Minibinder variants against UPF0201 protein AKJ45_00070

The target is UPF0201 protein AKJ45_00070, from candidate division MSBL1.

Target sequence: MRIEVRAKVHHTEDPDKIKDVIRKIFPNMNIGLEEDSVMGRNSSLDSLEQLKNKLRLQAIRDSARSVMLEGRKNNSLSFMLNRQAATVGKISFSNGETALGPIIVTIESENLDRVVDYLAPSTRGK
Starting minibinder sequence: MTKYEIAKIILLIWYEFEEEGHGDLLEKALDIAFKLFRDLGFNDEEINDLFWDLKDIVEEIEEEQ

Modelled complex:
């Protein structure tokens, strides 16, 4: 399994602040600056635990499940987060039209259904 | 009331309701808030700064608890 998190850093922004925002949602990331983007990488489902908790606490697991299922392609799924909401520790899904661009999350796995069920288990029929 | 004061009030209200877990309704409210901020004349960098200002306010309140 491979997890990547990317956010563009505009030249007026402090990349260390953007790294800190990403660490708050995705702890234990190997985070660096690559050209004009902050990139975080990890290979463990454990790095998604805080995202899972935030989706539950904000009561958005059904929306998150729908977004993630729609973001699947082959053995990869991707979705976009509102970076402004992330600044204050909140998860909001984006269509890419947020201020200064989104936070892009990409997850490669041979079992994407397991990843989706981990992050956003269905609350209906249970 | 200035546009900055309007925007800060909207964001504080939004943030407080997100803490209560009102989910999907508040995702739509944030999209509407962004449209309003653009109509008030905020550019992308200014909108981004509003959320950094919000973070500072939230952290100050949490330190006083």
């Amino acid at each position: 399994m491979r997890i990547e998190v990317r956010a563009k850093v505009h030249h007026t922004e402090d990349p260390d602040k953007i790294k800190d925002v990403i660490r708050k949602i995705f702890p234990n990331m190997n985070i660096g600056l690559e050209e004009d983007s902050v990139m975080g990488r990890n290979s463990s489902l454990d790095s998604l635990e805080q995202l899972k908790n935030k989706l539950r606490l904000q009561a958005i697991r059904d929306s998150a499940r729908s977004v993630m299922l729609e973001g699947r392609k082959n053995n990869s799924l991707s979705f976009m987060l509102n970076r402004q909401a992330a600044t204050v520790g909140k998860i909001s899904f984006s269509n890419g039209e947020t201020a200064l661009g989104p936070i892009i999350v990409t997850i490669e796995s041979e079992n994407l259904d397991r990843v989706v069920d981990y992050l956003a288990p269905s609350t209906r029929g249970k | 009331m200035t546009k900055y004061e309007i925007a800060k009030i909207i964001l504080l209200i939004w943030y407080e309701f997100e803490e209560e877990g009102h989910g999907d309704l508040l995702e739509k409210a944030l999209d509407i808030a962004f449209k309003l901020f653009r109509d008030l004349g905020f550019n992308d960098e200014e909108i981004n700064d509003l959320f950094w200002d919000l973070k500072d306010i939230v952290e100050e309140i949490e330190e006083e608890q």

All structures and binding outcomes described here were computed, and none was measured.

Looking at Phe34 to Tyr together with Phe51 to Asn, the predicted binding verdict was unfavorable by a wide margin, and the parent sequence stayed as it was. Phe34, in the binder's helix 2, had packed against target Gln84. Phe51, in helix 3, had packed against target Gln84 and Thr87. The model could not place this variant reliably on the target, so there were no new contacts to read. Asn is smaller and more polar than Phe, which may have cost greasy surface at 51, but the pair was not separated.

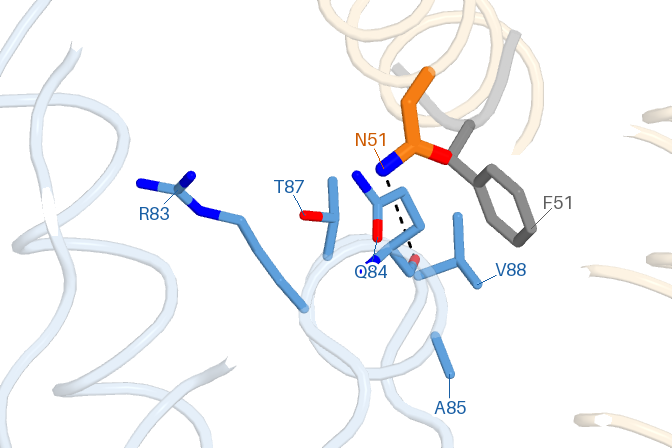
Close-up of Phe51 to Asn, with the old side chain in gray, the new one in orange and target residues Arg83, Gln84, Ala85, Thr87 and Val88 in blue. The close-ups each come from a single predicted structure, whose polar contacts are dashed; only those that persist from model to model count as bonds in the text.

The consequence of Asp44 to Lys with Ile47 to Leu was strongly weakened predicted binding, so the parent sequence was kept. Both residues lie in the binder's helix 3, facing a loop of the target. Asp44 had packed on target Ala99 and Leu100, and Ile47 on Ala99. No dependable pose came out for the variant. Ile to Leu is a mild change of shape, whereas Lys replaces a negative charge with a positive one. That loss of the acid is a plausible cause, though not an isolated one.

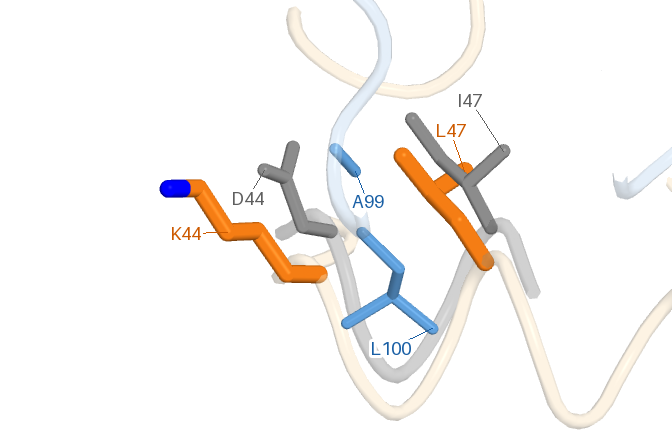
Close-up of Asp44 to Lys and Ile47 to Leu, with target residues Ala99 and Leu100.

Phe34 to Arg and Phe51 to Trp were the next mutations, and predicted binding worsened greatly; the parent sequence was retained. In the parent, both Phe rings packed on target Gln84, and Phe51 also reached Thr87. The modelled complex was too uncertain to show what replaced those contacts. Arg at 34 swaps a greasy ring for a long, charged chain, which probably suited the packing there poorly. Trp at 51 kept an aromatic group but made it larger, and its share of the loss is unknown.

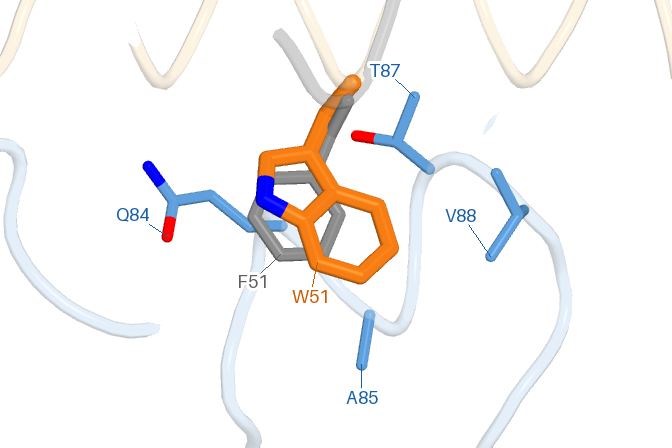
Close-up of Phe51 to Trp, with target residues Gln84, Ala85, Thr87 and Val88.

Predicted binding by the variant carrying Tyr15 to Asn and Gly21 to Leu trailed that of the parent sequence by a large margin, and neither mutation was carried forward. Tyr15, in helix 1, had packed on target Val88 and Lys90. Gly21, in the loop after that helix, had only grazed target Leu57, Gln58 and Ala59. The new pose could not be trusted. Asn has no ring to cover Val88 and Lys90, a likely handicap, while Leu added bulk at a position that had none.

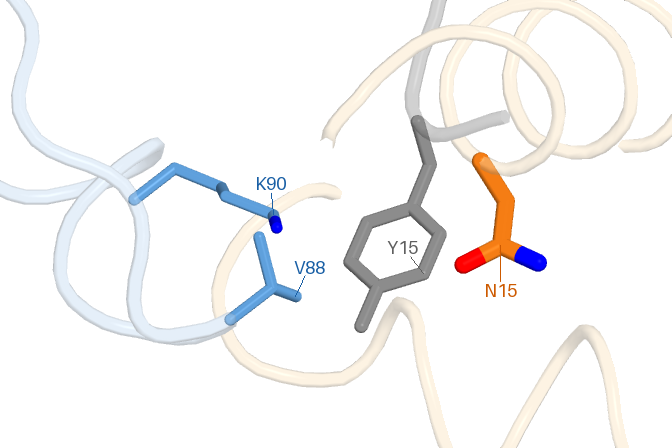
Close-up of Tyr15 to Asn, the variant laid onto the earlier design's pose, with target residues Val88 and Lys90.

Scoring of Leu30 to Trp with Phe34 to Ser placed the variant far below the parent sequence in predicted binding, and the parent was left unchanged. Both positions are in helix 2. Leu30 had made only passing contact with target Asn82, Ala85 and Ser92, while Phe34 had packed on Gln84. The model settled on no clear arrangement for the variant. Ser is probably too small to replace the Phe ring against Gln84, but the much bulkier Trp at 30 could equally have contributed.

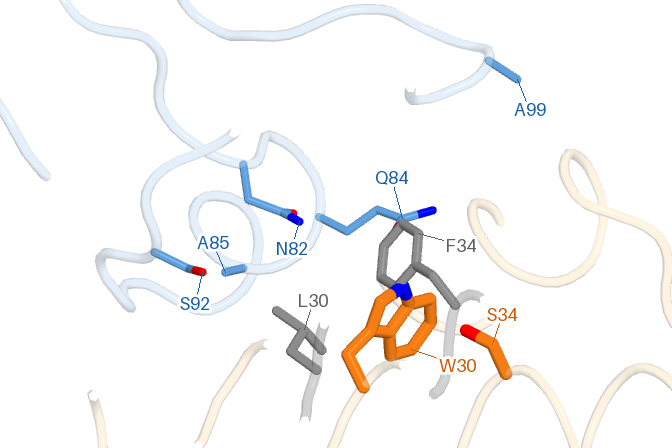
Close-up of Leu30 to Trp and Phe34 to Ser, with target residues Asn82, Gln84, Ala85, Ser92 and Ala99.

Looking at Phe34 to Met with Phe51 to Met, the predicted verdict was again strongly unfavorable, and the parent sequence stood. This time the contacts could be read. Met34 still packed on target Gln84, and Met51 kept Gln84 and Thr87 while adding Val88. Elsewhere, the binder's Ile47 lost its packing on Ala99, and Asn48 lost its hydrogen bond to Gln84. The direct contacts of the new side chains therefore do not explain the size of the drop; the losses next to them in helix 3 may be part of it.

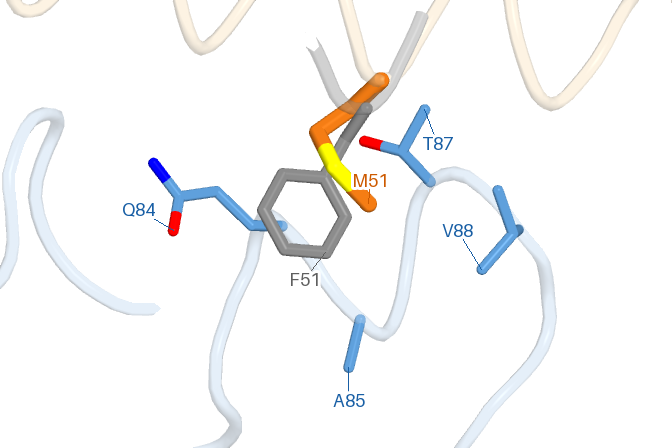
Close-up of Phe51 to Met, with target residues Gln84, Ala85, Thr87 and Val88.

The consequence of Trp14 to Phe with Tyr15 to Asn was weakened predicted binding, and the parent sequence was kept. Trp14, in helix 1, had packed on target Ala85, Val88 and Lys90; Phe14 held only Lys90. Asn15 merely brushed Lys90 and no longer covered Val88. The binder's Asp24 also lost its hydrogen bond to Ser63, and Phe51 its packing on Thr87. In return, Phe34 gained packing on Thr98 and Ala99, and Asn48 a hydrogen bond to Glu13. The smaller side chains in helix 1 probably covered too little of the target for those gains to compensate.

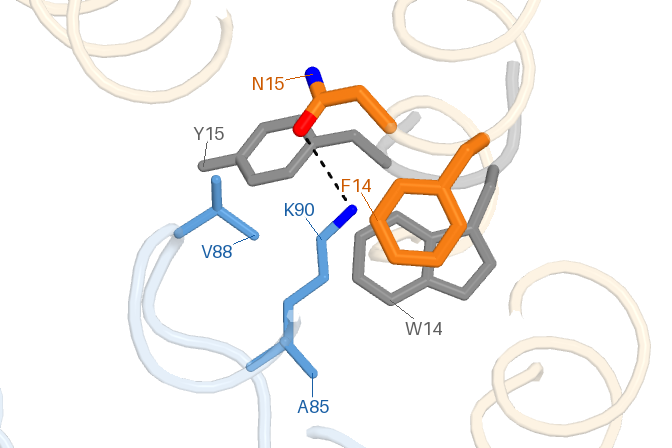
Close-up of Trp14 to Phe and Tyr15 to Asn, with target residues Ala85, Val88 and Lys90.

Asp44 to Ile and Trp52 to Tyr, both in helix 3, came next, and predicted binding worsened greatly, leaving the parent sequence in place. Asp44 had packed on target Ala99 and Leu100, and Trp52 on Lys17, Val21 and Thr87. The variant's placement was too doubtful to interpret. Tyr keeps an aromatic ring at 52, while Ile removes the negative charge at 44, so the change at 44 looks the more drastic. That remains an inference, since the two were made together.

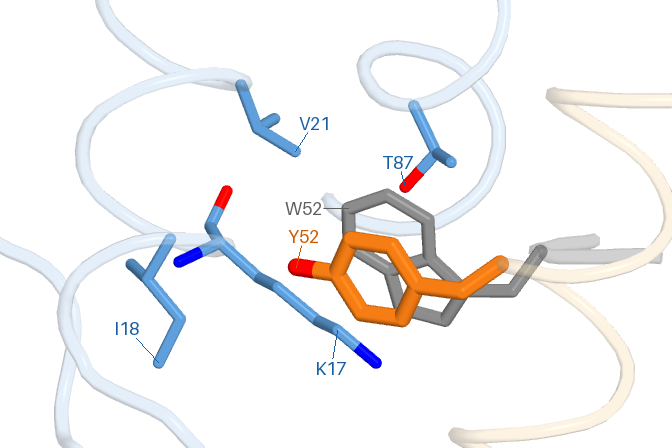
Close-up of Trp52 to Tyr, with target residues Lys17, Ile18, Val21 and Thr87.

Predicted binding by the variant with Glu27 to Gln and Trp52 to Glu resembled that of the parent sequence, which was not replaced. Glu27, in helix 2, had packed on target Ser92. Gln27 packed on Ile60 as well as Ser92, and its side chain hydrogen-bonded to the backbone of Phe93. Glu52, by contrast, only skimmed Lys17 and Thr87, where Trp had packed firmly and also reached Val21. The binder's Arg38 and Asp44 gained hydrogen bonds to the backbones of target Glu97 and Leu100. The new polar contacts may have offset the packing lost at 52.

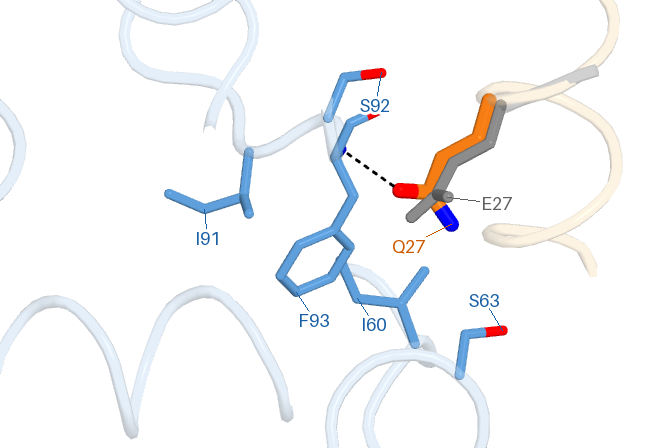
Close-up of Glu27 to Gln, with target residues Ile60, Ser63, Ile91, Ser92 and Phe93.

Scoring of Tyr15 to Lys with Phe51 to Leu placed the variant far below the parent sequence in predicted binding, and the parent remained. Tyr15 had packed on target Val88 and Lys90, and Phe51 on Gln84 and Thr87. No pose was certain enough to show new contacts. Lys15 would bring a positive charge to the neighborhood of the target's own Lys90, a probable source of repulsion. Leu51 stayed greasy but lost the ring, and its effect cannot be separated.

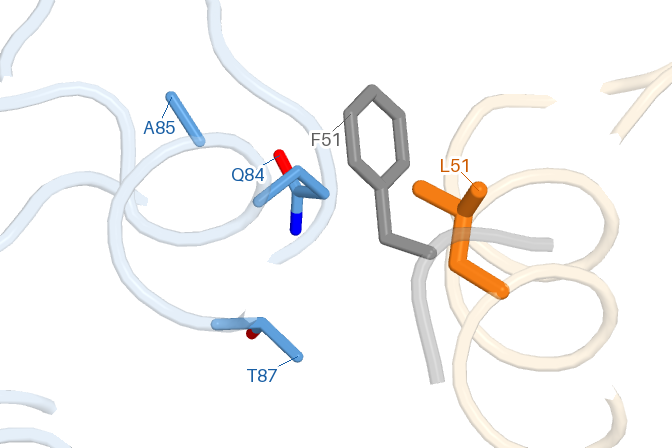
Close-up of Phe51 to Leu, the variant laid onto the earlier design's pose, with target residues Gln84, Ala85 and Thr87.

Looking at Lys8 to Gln with Glu27 to His, the predicted binding verdict was unfavorable, and the parent sequence was retained. Position 8, in helix 1, had no lasting contact with the target before or after the mutation. At 27, Glu had packed on target Ser92, whereas His touched it only lightly and formed no hydrogen bond. The weaker contact at 27 is the likelier reason, though position 8 was not tested alone.

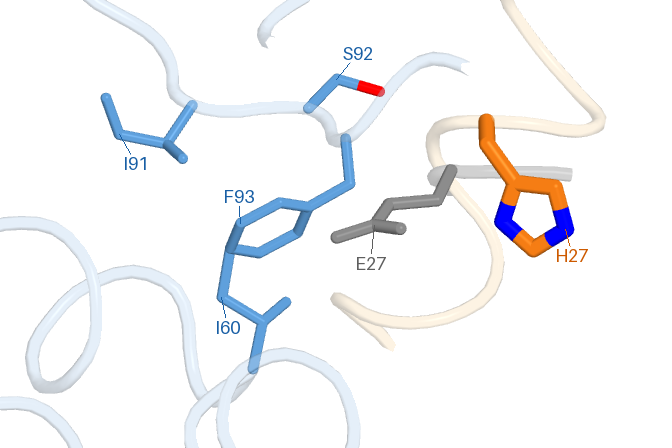
Close-up of Glu27 to His, with target residues Ile60, Ile91, Ser92 and Phe93.

The consequence of Ile47 to Phe with Phe51 to Trp was strongly weakened predicted binding, and neither mutation was kept. In helix 3 of the parent, Ile47 had packed on target Ala99, and Phe51 on Gln84 and Thr87. The model offered no reliable view of the new interface. Both replacements are larger than the originals, so crowding is a reasonable suspicion, but the contacts cannot confirm it.

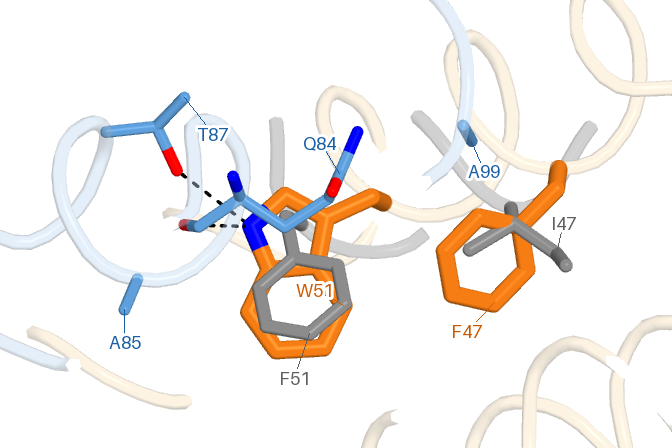
Close-up of Ile47 to Phe and Phe51 to Trp, with target residues Gln84, Ala85, Thr87 and Ala99.

Glu19 to Phe and Trp52 to Leu followed, and predicted binding worsened, so the parent sequence stayed. Glu19, in helix 1, had formed a salt bridge with target Lys90; Phe19 only grazed Gln58 and Ala59. Leu52 kept faint contact with Lys17 and Thr87 in place of Trp52's packing. There were gains too: the backbone of Tyr15 hydrogen-bonded to Lys90, Lys55 packed on target Lys24, and the binder's Glu59 formed a salt bridge with Lys24. The loss of a negative charge facing Lys90 probably counted against the variant, alongside the thinner contact at 52.

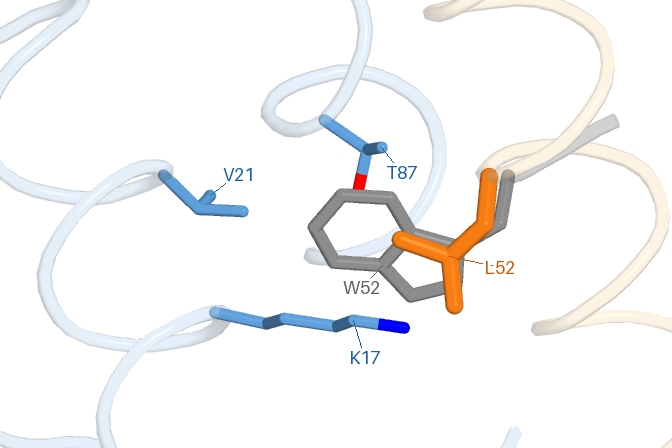
Close-up of Trp52 to Leu, with target residues Lys17, Val21 and Thr87.

Predicted binding by the variant with Glu18 to Asp and Glu27 to Asn surpassed that of the parent sequence, and it became the new parent. Glu18, in helix 1, had hydrogen-bonded to target Gln58 and packed on Lys90; Asp18 formed a salt bridge with Lys90 instead. Asn27 kept the packing on Ser92 and added hydrogen bonds from its side chain to Ser92 and to the backbone of Ile91. A small, uncharged polar group seems to suit this polar stretch, but the two mutations were not separated.

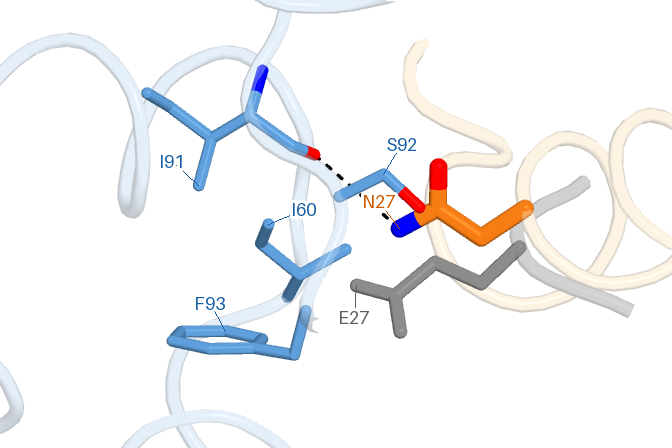
Close-up of Glu27 to Asn, with target residues Ile60, Ile91, Ser92 and Phe93.

Scoring of Leu26 to Ala with Trp52 to Tyr, made on that new parent, placed the variant above it in predicted binding, and both mutations were carried forward. Position 26, in helix 2, had no lasting target contact with either residue. Tyr52 packed on Lys17, Val21 and Thr87, just as Trp had, probably because it is still aromatic. The gains lay elsewhere: Asp18 now hydrogen-bonded to and packed on Gln58, and Glu45 hydrogen-bonded to Thr12. The contacts do not show which mutation brought them about.

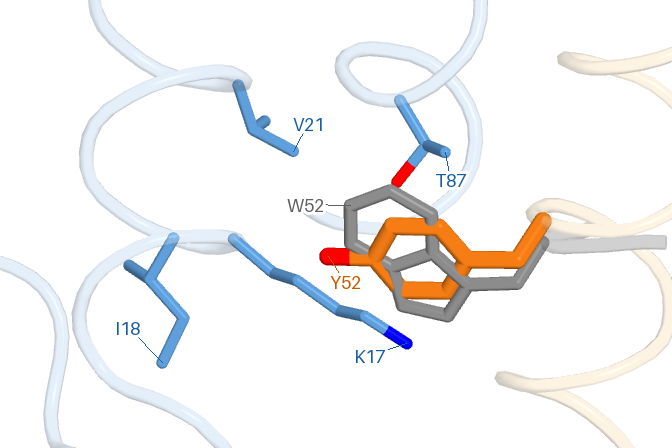
Close-up of Trp52 to Tyr, with target residues Lys17, Ile18, Val21 and Thr87.

Looking at Trp14 to Leu with Asn27 to Leu, the predicted binding verdict was strongly unfavorable, and the parent sequence was unchanged. Trp14 had packed on target Ala85, Val88 and Lys90, while Asn27 had bonded to Ser92 and the backbone of Ile91. The variant had no trustworthy pose. Leu cannot form side-chain hydrogen bonds, so those at 27 would be lost, but the loss of the large ring at 14 may matter as much.

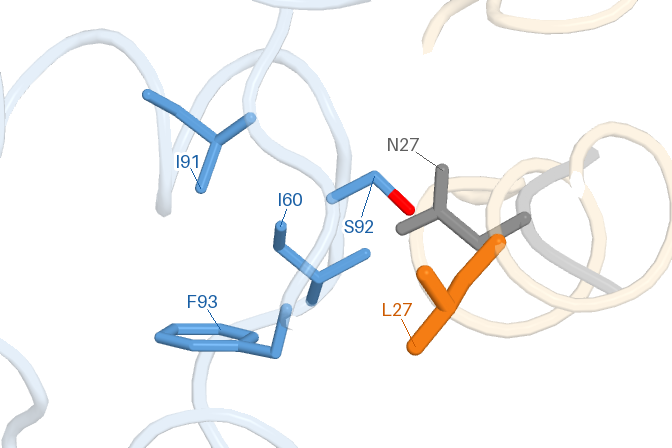
Close-up of Asn27 to Leu, the variant laid onto the earlier design's pose, with target residues Ile60, Ile91, Ser92 and Phe93.

The consequence of Glu19 to Trp with Phe51 to Arg was strongly weakened predicted binding, and the parent sequence was kept. Glu19 had packed on target Lys90 and formed a salt bridge with it. Phe51 had packed on Gln84, Ala85 and Thr87. The modelled placement was again too uncertain to read. Trp cannot supply the negative charge that paired with Lys90, a likely cost, and Arg put a charge where a greasy ring had been.

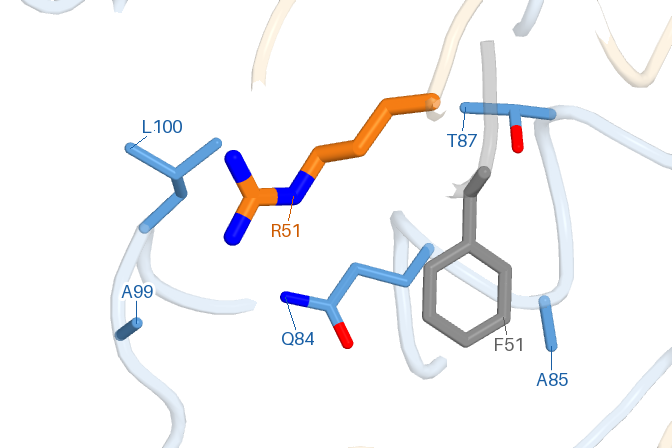
Close-up of Phe51 to Arg, with target residues Gln84, Ala85, Thr87, Ala99 and Leu100.

The best design overall was therefore the one carrying Glu18 to Asp, Leu26 to Ala, Glu27 to Asn and Trp52 to Tyr. It was predicted to bind far better than the starting design, with a confidently modelled interface.

Final sequence: MTKYEIAKIILLIWYEFDEEGHGDLANKALDIAFKLFRDLGFNDEEINDLFYDLKDIVEEIEEEQ

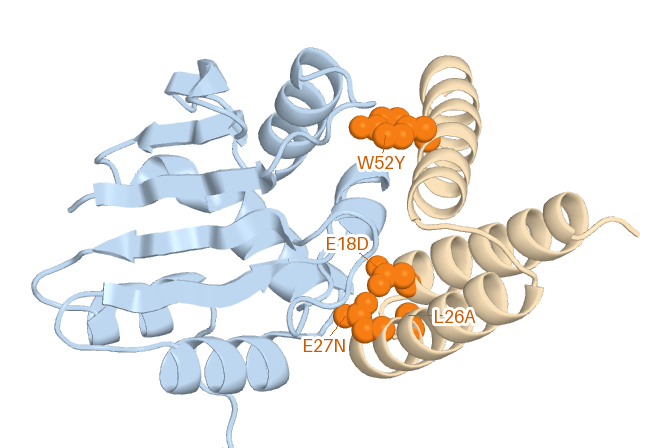
The whole final complex, with the target in pale blue, the binder in pale orange and the side chains that differ from the start as orange spheres.

The predictions favor a binder that meets this target with aromatic packing bordered by acidic and polar groups. In helix 1, Trp14 and Tyr15 cover Val88 and Lys90, with Trp14 also reaching Ala85; every smaller or non-aromatic replacement tried there came with a loss. Beside them, Asp18 and Glu19 offer negative charge to Lys90, and it seems wise to keep Glu19 acidic. In helix 2, position 27 favors a polar, uncharged side chain that can hydrogen-bond around Ile91 and Ser92. Asn came with a gain and Gln with no net change, while His and Leu came with losses. Phe34 and Phe51 are best left as Phe against Gln84, since polar, charged and other greasy replacements all accompanied large drops. Position 52 is more forgiving: Tyr kept the packing on Lys17, Val21 and Thr87, though its result depended on what accompanied it. Asp44 and Ile47, which face Ala99 and Leu100, are also best kept. What to avoid is added positive charge near Lys90, loss of the rings, and extra bulk at 47 or 51. Most of these mutations were made in pairs, so each lesson about a single position remains provisional.